Biochemist: The target is a DUF779 domain-containing protein from Actinomycetes.

Target sequence: MEPTVEGEDFSRVAFTRAALTQIQRLIDRNGPLMFHQSGGCCDGSSPMCFPAGDFLTGDADVRMGHVEVPLPDGSTSPLDFWMSREQFAYWRHTHLTIDLVDGRGGGFSLESPDGKRFLTRSRMLED

Starting nanobody, numbered sequentially: QLQLVESGGGLVQPGGSLRLSCEASGFTFSLGTMYWYRQAPGKQRELVAFIYYGGDADYADSVKGRFTISRDNAKNTVYLQMNSLRPEDTAIYYCAKELFSRFGPIEYWGKGTPVTVSS

Predicted starting complex, target first:
Amino acid sequence: MEPTVEGEDFSRVAFTRAALTQIQRLIDRNGPLMFHQSGGCCDGSSPMCFPAGDFLTGDADVRMGHVEVPLPDGSTSPLDFWMSREQFAYWRHTHLTIDLVDGRGGGFSLESPDGKRFLTRSRMLED
Amino acid sequence: QLQLVESGGGLVQPGGSLRLSCEASGFTFSLGTMYWYRQAPGKQRELVAFIYYGGDADYADSVKGRFTISRDNAKNTVYLQMNSLRPEDTAIYYCAKELFSRFGPIEYWGKGTPVTVSS
């Protein structure tokens, strides 16, 4: 993903192949997507996936990254990953990889009806 | 700010048809899932149909086979084609959208368009 945090030139968020495949399926049904992480204290927490614009962001949110998701027709779909400032303060020294696992659906996240769950895998940034 | 404006309601005889429109404005991205609700006098609002961005849709049992929801994403417009109308379909019809914030879901509703089915 492209860096979007002010003053930074490195990527903070990535997706596994499994997550990207599910994202492509969700784009087909739902149009452009976004992610928002507002909670979670530990590795394995779950970001929420919404249609782009359906989660209202404001001054209390940080855009962690941007990617143009490749689609089967050769075009791309924009995708932003957002985090609350509270969560960013907690995670600011980490890199996040978004993975996809089988799981019990929860909340309003778009992958839940498919019996899937996005989750965060974290590692320390090497600065 | 998101605004939803319904149109196309009116008076129609039983067995007739109407096509409702909902135009969304004040929003810079394509909207995701859109909803039609209705509220008869003295009753609670009830879901009629909804449609995903990509066109997949679902319906309340009471309107299945008679109503069709569709959308034109280029115009930010959602339609409700109502066929084989019955007196019990008389209601104010509302277009709705749910957005989310850090404080939870936020519901946006249009002003509604009245539909009367009577001889």

All structures and binding changes here are computed rather than measured.

The first step changes binder Phe27 to Gln and Tyr53 to Asn. Phe27 rests against target Gly53, and Tyr53 against target Asn30, Gly31 and Pro32. What happens?

Structural biologist: The pair is predicted to impair binding severely. No reliable pose emerges, perhaps because small amides cannot cover the surface those rings did.

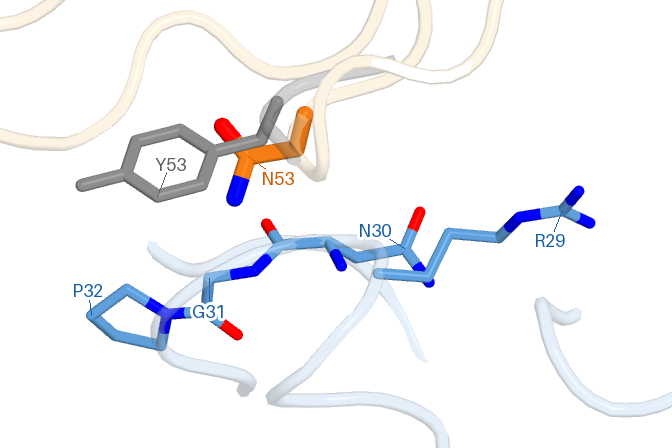
Tyr53 to Asn, overlaid on the earlier pose near target Asn30, Gly31 and Pro32, with the old side chain gray, the new orange and the target blue. The close-ups each come from a single predicted structure, whose polar contacts are dashed; some don't hold up in repeat predictions, and the text doesn't count them.

Biochemist: What about Gly32 to His and Ile106 to Val? Gly32 grazes target Pro51 and Asp54, and Ile106 grazes target Leu56.

Structural biologist: The predicted effect is strongly negative, again without a trustworthy pose. Histidine may not fit where glycine sits.

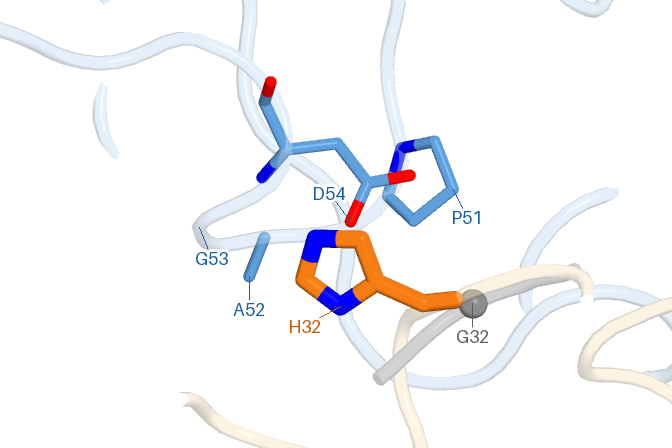
Gly32 to His, overlaid on the earlier pose near target Pro51 and Asp54.

Biochemist: Binder Arg102 leans on target Ala60. How does Arg102 to Ile fare with Ile106 to Phe?

Structural biologist: It underperforms in silico. Ile102 meets target Phe55, Phe106 finds no lasting partner, and binder Asp56 loses its salt bridge to target Arg29, a plausible cost.

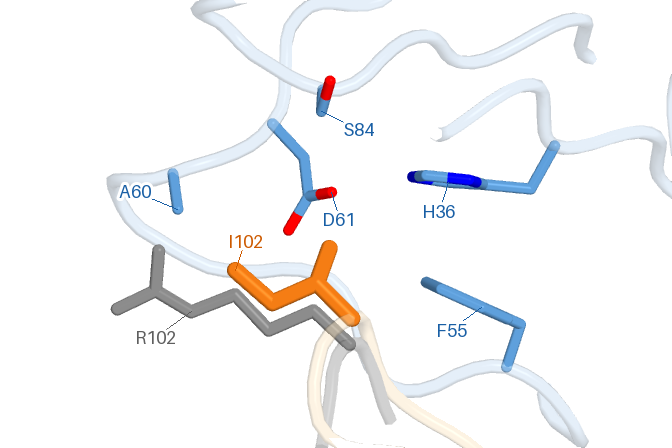
Arg102 to Ile, near target Phe55 and Ala60.

Biochemist: And Gly54 to Ile with Arg102 to Met? Gly54 shares a backbone hydrogen bond with target Arg29.

Structural biologist: They are predicted to destabilize the complex greatly, leaving its pose uncertain. A branched residue may disfavor the backbone shape that bond needs.

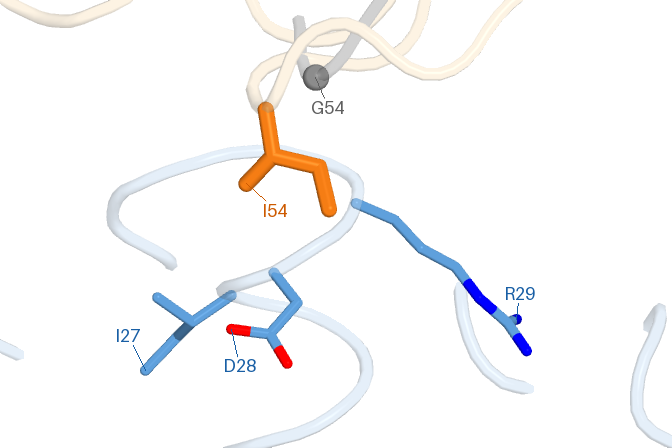
Gly54 to Ile, near target Asp28 and Arg29.

Biochemist: Binder Lys97 forms a salt bridge with target Asp54, while Leu99 touches target Asp54 and Leu56. What of Lys97 to Arg and Leu99 to Asn?

Structural biologist: That variant underperforms badly in silico and cannot be placed reliably. The charge remains, so arginine's shape or the lost hydrophobic contact may be responsible.

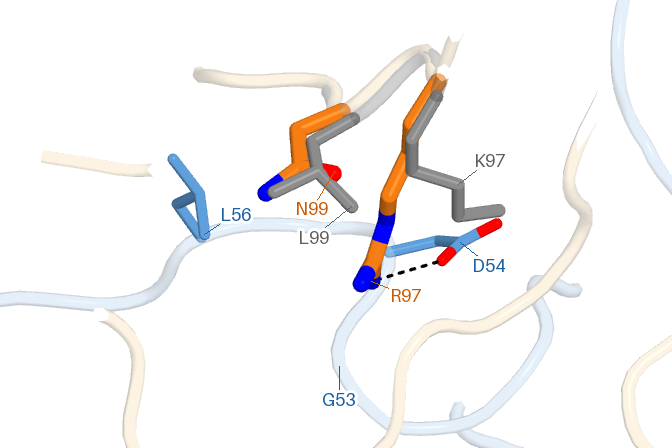
Lys97 to Arg and Leu99 to Asn, near target Asp54 and Leu56.

Biochemist: What about Leu31 to Tyr and Thr33 to Arg, where neither original residue consistently reaches the target?

Structural biologist: This step is predicted to improve binding and becomes the incumbent. Tyr31 lies against target Pro32 and Ala52, while Arg33 makes no steady contact. Aromatic rings pack well against proline, which may explain the gain, though neither replacement is isolated.

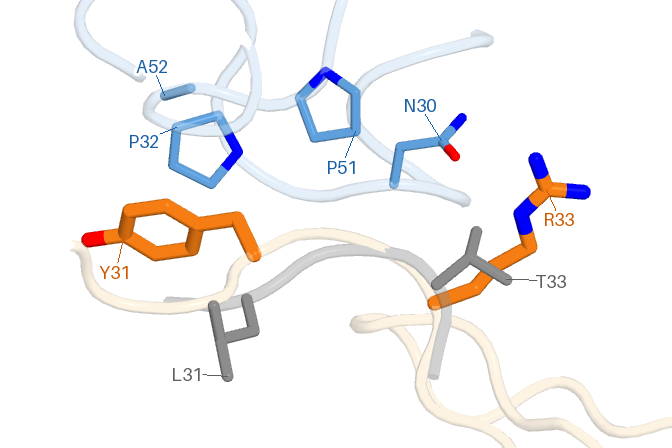
Leu31 to Tyr and Thr33 to Arg, near target Pro32 and Ala52.

Biochemist: Next come Phe29 to Tyr and Asp56 to Glu. Phe29 brushes target Ala52, and Asp56 pairs with target Arg29.

Structural biologist: The predicted effect is positive, and both carry forward. Tyr29 has no lasting contact, Glu56 keeps the salt bridge, and binder Gly32 gains a backbone hydrogen bond with target Asn30. The longer acid may let the loops settle differently.

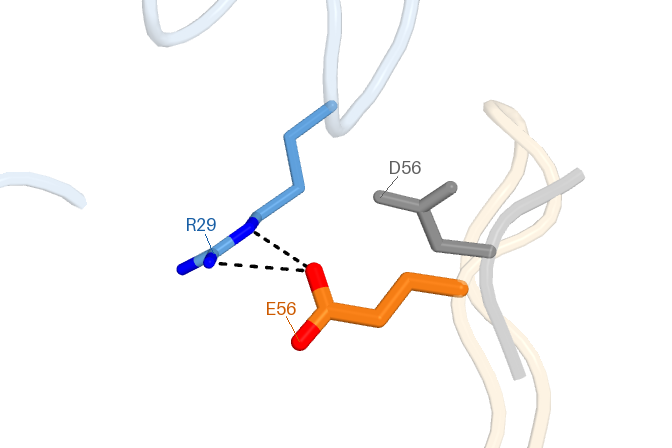
Asp56 to Glu, beside target Arg29.

Biochemist: Binder Phe100 nestles among target Phe50, Asp54, Phe55 and Phe108, with backbone hydrogen bonds to target Asp54 and Leu56. Suppose Phe100 to Met accompanies Tyr31 to Pro?

Structural biologist: The predicted effect is large and negative. Met100 keeps those bonds but stops packing against Asp54, Pro31 loses hold of the target, and the Gly32 bond disappears. Removing both rings probably loosens the fit.

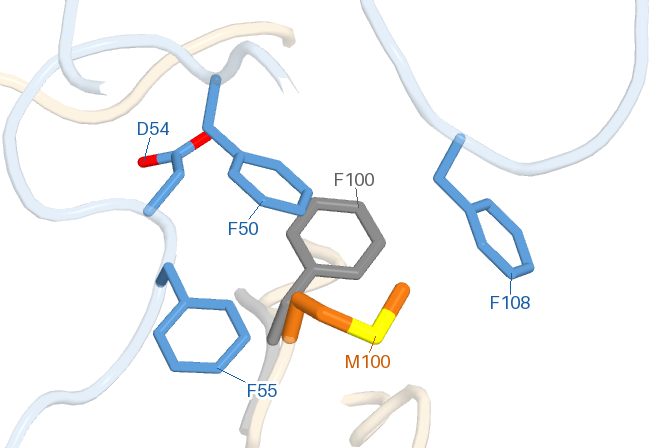
Phe100 to Met, among target Phe50, Phe55 and Phe108.

Biochemist: And Gly54 to Val with Arg102 to Phe? Gly54 still bonds to target Arg29, while Arg102 now only skims target Phe55 and Ala60.

Structural biologist: They are predicted to impair binding. Val54 touches Arg29 without the bond, and Phe102 meets target Ser38. Binder residues 30 to 32 gain hydrogen bonds to target Ala52 and Asp54, but the Gly32 bond to target Asn30 goes, as does Tyr53's packing on target Asn30 and Gly31. The gains apparently do not cover the losses.

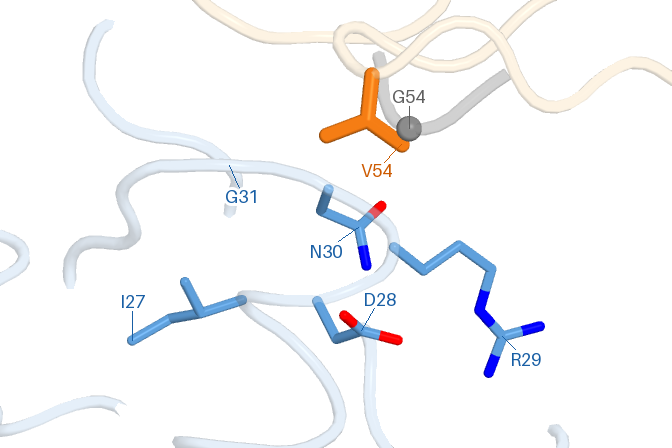
Gly54 to Val, near target Arg29 and Asn30.

Biochemist: What about Tyr53 to Phe, against target Asn30 and Gly31, with Leu99 to His, against target Asp54 and Leu56?

Structural biologist: The predicted effect is about neutral, so the incumbent stays. Both keep their contacts, and binder Tyr52 adds one with target Asn30. Position 53 seems to need its ring more than its hydroxyl.

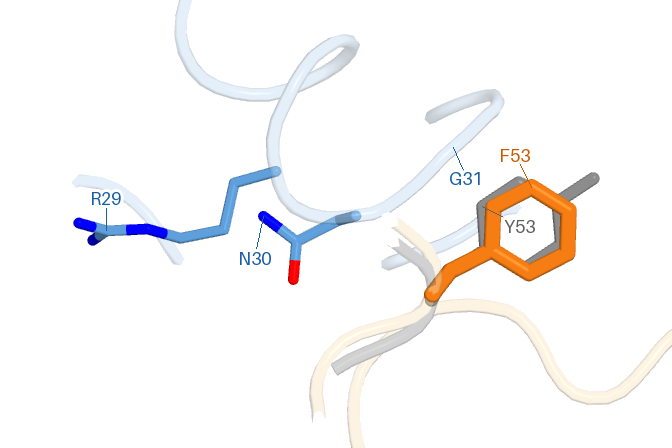
Tyr53 to Phe, near target Asn30 and Gly31.

Biochemist: Binder Tyr31 covers target Pro32 and Ala52, and Glu56 pairs with target Arg29. How do Tyr31 to Trp and Glu56 to Trp fare?

Structural biologist: They are predicted to destabilize the complex markedly. Trp31 keeps both partners and binder Tyr53 reaches Pro32, but the salt bridge and the Gly32 bond vanish. Losing the charge pair is a likely cause.

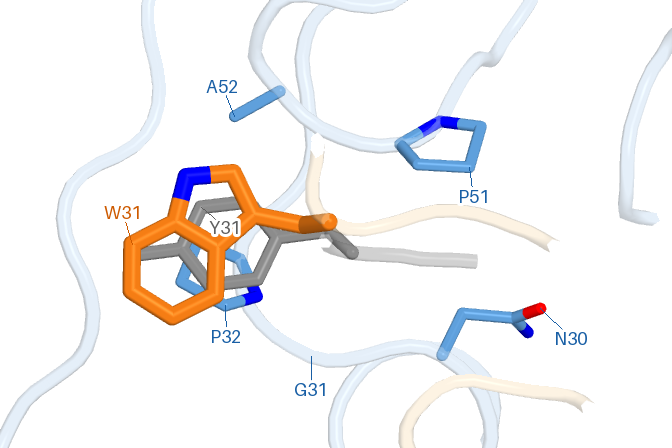
Tyr31 to Trp, near target Pro32 and Ala52.

Biochemist: What of Phe100 to Tyr, in the target's phenylalanine cluster, with Arg102 to Met at its edge?

Structural biologist: In silico, the pair underperforms by a wide margin. Tyr100 retains the contacts and Met102 grazes target Phe55, while the Gly32 bond is lost. The local contacts do not explain so large a drop.

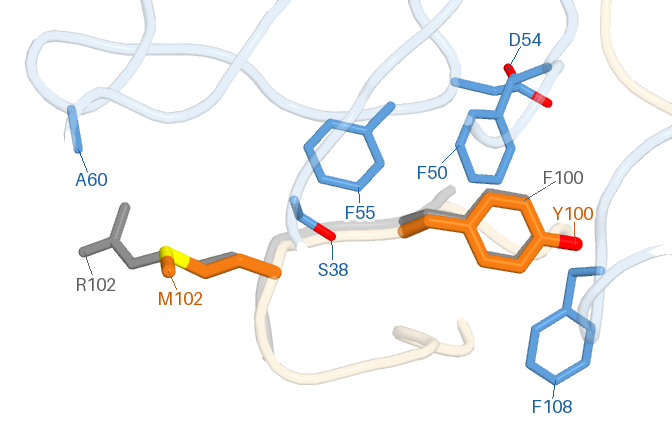
Phe100 to Tyr and Arg102 to Met, near target Phe50, Phe55 and Ala60.

Biochemist: And Glu98 to Ile with Glu107 to Pro? Glu98 lightly touches target Asp54 and Phe108, while Glu107 has no regular partner.

Structural biologist: This variant outperforms the incumbent in silico and replaces it. Ile98 only brushes Asp54 and Pro107 makes no steady contact, so contacts explain little. Less negative charge near an acidic target, or a stiffer loop, might help.

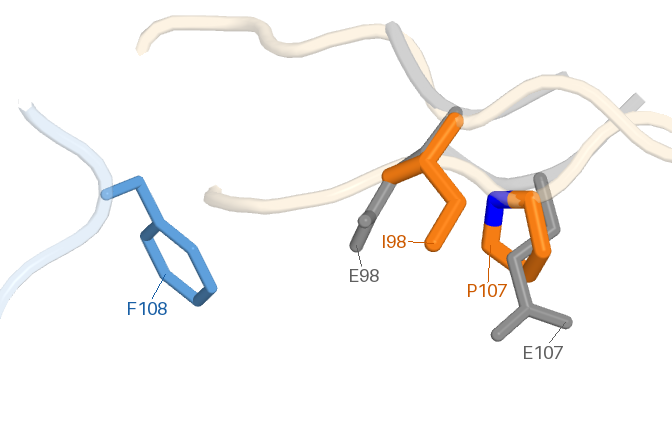
Glu98 to Ile and Glu107 to Pro, with target Phe108.

Biochemist: Next are Tyr31 to Phe, on target Pro32 and Ala52, and Phe100 to Ile, in the phenylalanine cluster.

Structural biologist: Together they are predicted to impair binding sharply. Phe31 loses Ala52, Ile100 keeps its backbone bonds but loses packing against target Asp54, and the Gly32 bond goes. Isoleucine may fill this site less well than a flat ring.

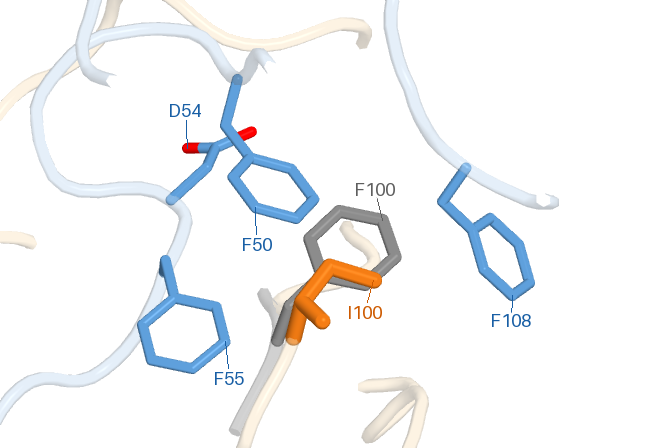
Phe100 to Ile, among target Phe50, Phe55 and Phe108.

Biochemist: Suppose Phe100 to Tyr comes with Ile98 to Thr, at the position brushing target Asp54?

Structural biologist: Predicted binding is essentially unchanged, as are the contacts, and the incumbent stands. Tyrosine looks tolerable here, which casts suspicion on Met102 in the earlier pairing, although the backgrounds differ.

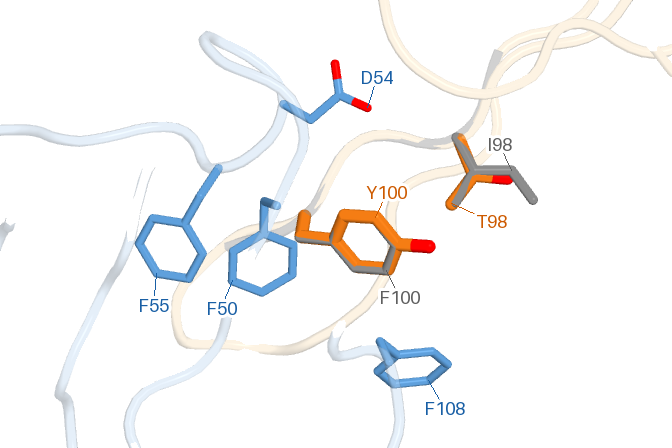
Phe100 to Tyr and Ile98 to Thr, near target Asp54 and Phe55.

Biochemist: What about Glu56 to Trp with Ser101 to Phe? Glu56 bridges to target Arg29, and Ser101 skims target Phe55.

Structural biologist: The predicted effect is strongly negative. Trp56 merely grazes Arg29, as Phe101 does target Phe55 and Leu56. Binder Tyr31 loses target Ala52, and the Gly32 bond breaks. Again, bulk seems a poor substitute for charge.

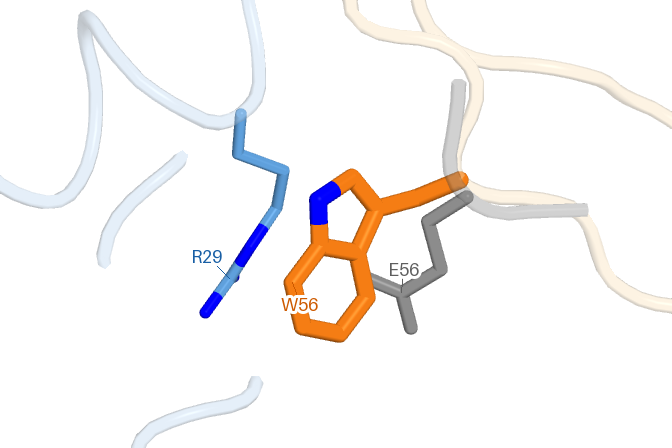
Glu56 to Trp, beside target Arg29.

Biochemist: Binder Tyr52 rests on target Arg29 and Asn30, and Tyr53 on target Asn30 and Gly31. What follows from Tyr52 to Trp and Tyr53 to Leu?

Structural biologist: They are predicted to destabilize the complex greatly. Trp52 adds target Leu110 and Pro113, and binder Arg33 bonds to the backbone of target Phe108. However, Leu53 loses Gly31, Tyr31 loses target Ala52, and the Gly32 bond goes, suggesting displaced loops.

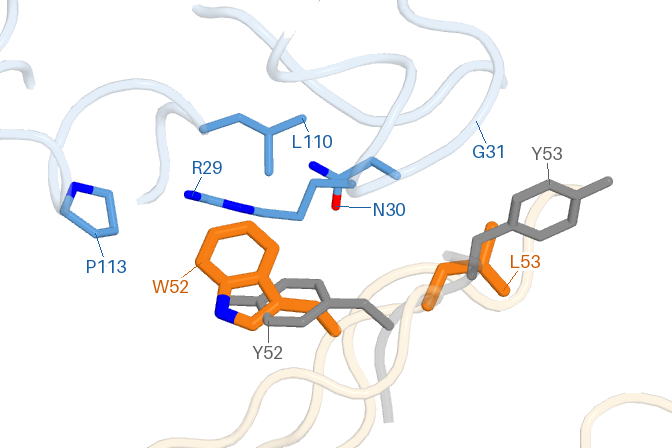
Tyr52 to Trp and Tyr53 to Leu, near target Asn30, Leu110 and Pro113.

Biochemist: And Arg33 to Glu, which starts without a steady partner, alongside Phe100 to Tyr in the cluster?

Structural biologist: That step underperforms in silico. Tyr100 keeps its contacts and Glu33 gains none, but the Gly32 bond is lost. Since tyrosine can be tolerated, the added negative charge is the likelier cause.

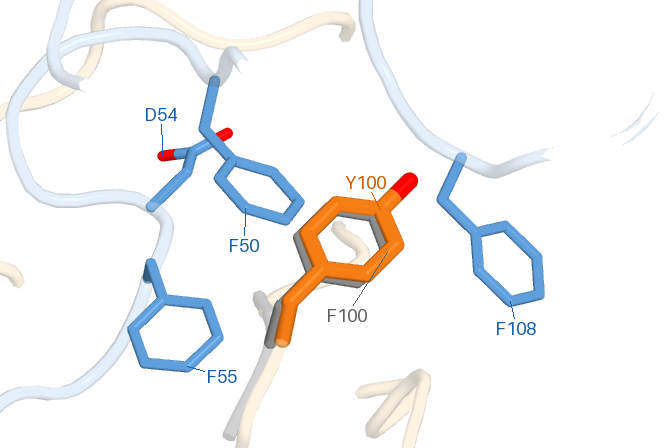
Phe100 to Tyr, among target Phe50, Phe55 and Phe108.

Biochemist: Which design comes out best?

Structural biologist: The one combining Phe29 to Tyr, Leu31 to Tyr, Thr33 to Arg, Asp56 to Glu, Glu98 to Ile and Glu107 to Pro. It far outperforms the start in silico, with a confidently predicted interface.

Its sequence is: QLQLVESGGGLVQPGGSLRLSCEASGFTYSYGRMYWYRQAPGKQRELVAFIYYGGEADYADSVKGRFTISRDNAKNTVYLQMNSLRPEDTAIYYCAKILFSRFGPIPYWGKGTPVTVSS

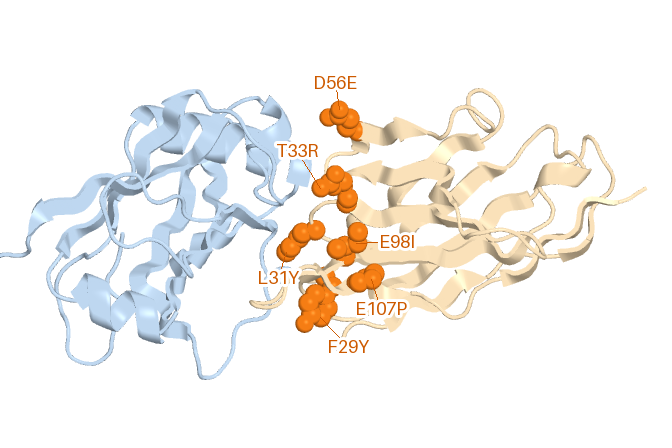
The whole final complex, with the target pale blue, the binder pale orange and side chains that differ from the start as orange spheres.

Biochemist: What does this target want from a binder?

Structural biologist: The predictions favor an aromatic ring at binder position 100 among target Phe50, Phe55 and Phe108, with Lys97 and Leu99 engaging target Asp54. They favor Tyr31 against target Pro32 and Ala52, Tyr52 and a ring at 53 along target residues 29 to 31, and an acid at 56 for target Arg29. Binder glycines 32 and 54 supply backbone bonds to target Asn30 and Arg29, and once the Gly32 bond appears, every underperforming variant lacks it.

They disfavor bulk at binder positions 32, 54 and 56, nonaromatic residues at 53 and 100, replacing Arg102, and probably extra negative charge at 33, 98 or 107. Because the replacements come in pairs, each single-position preference remains an inference.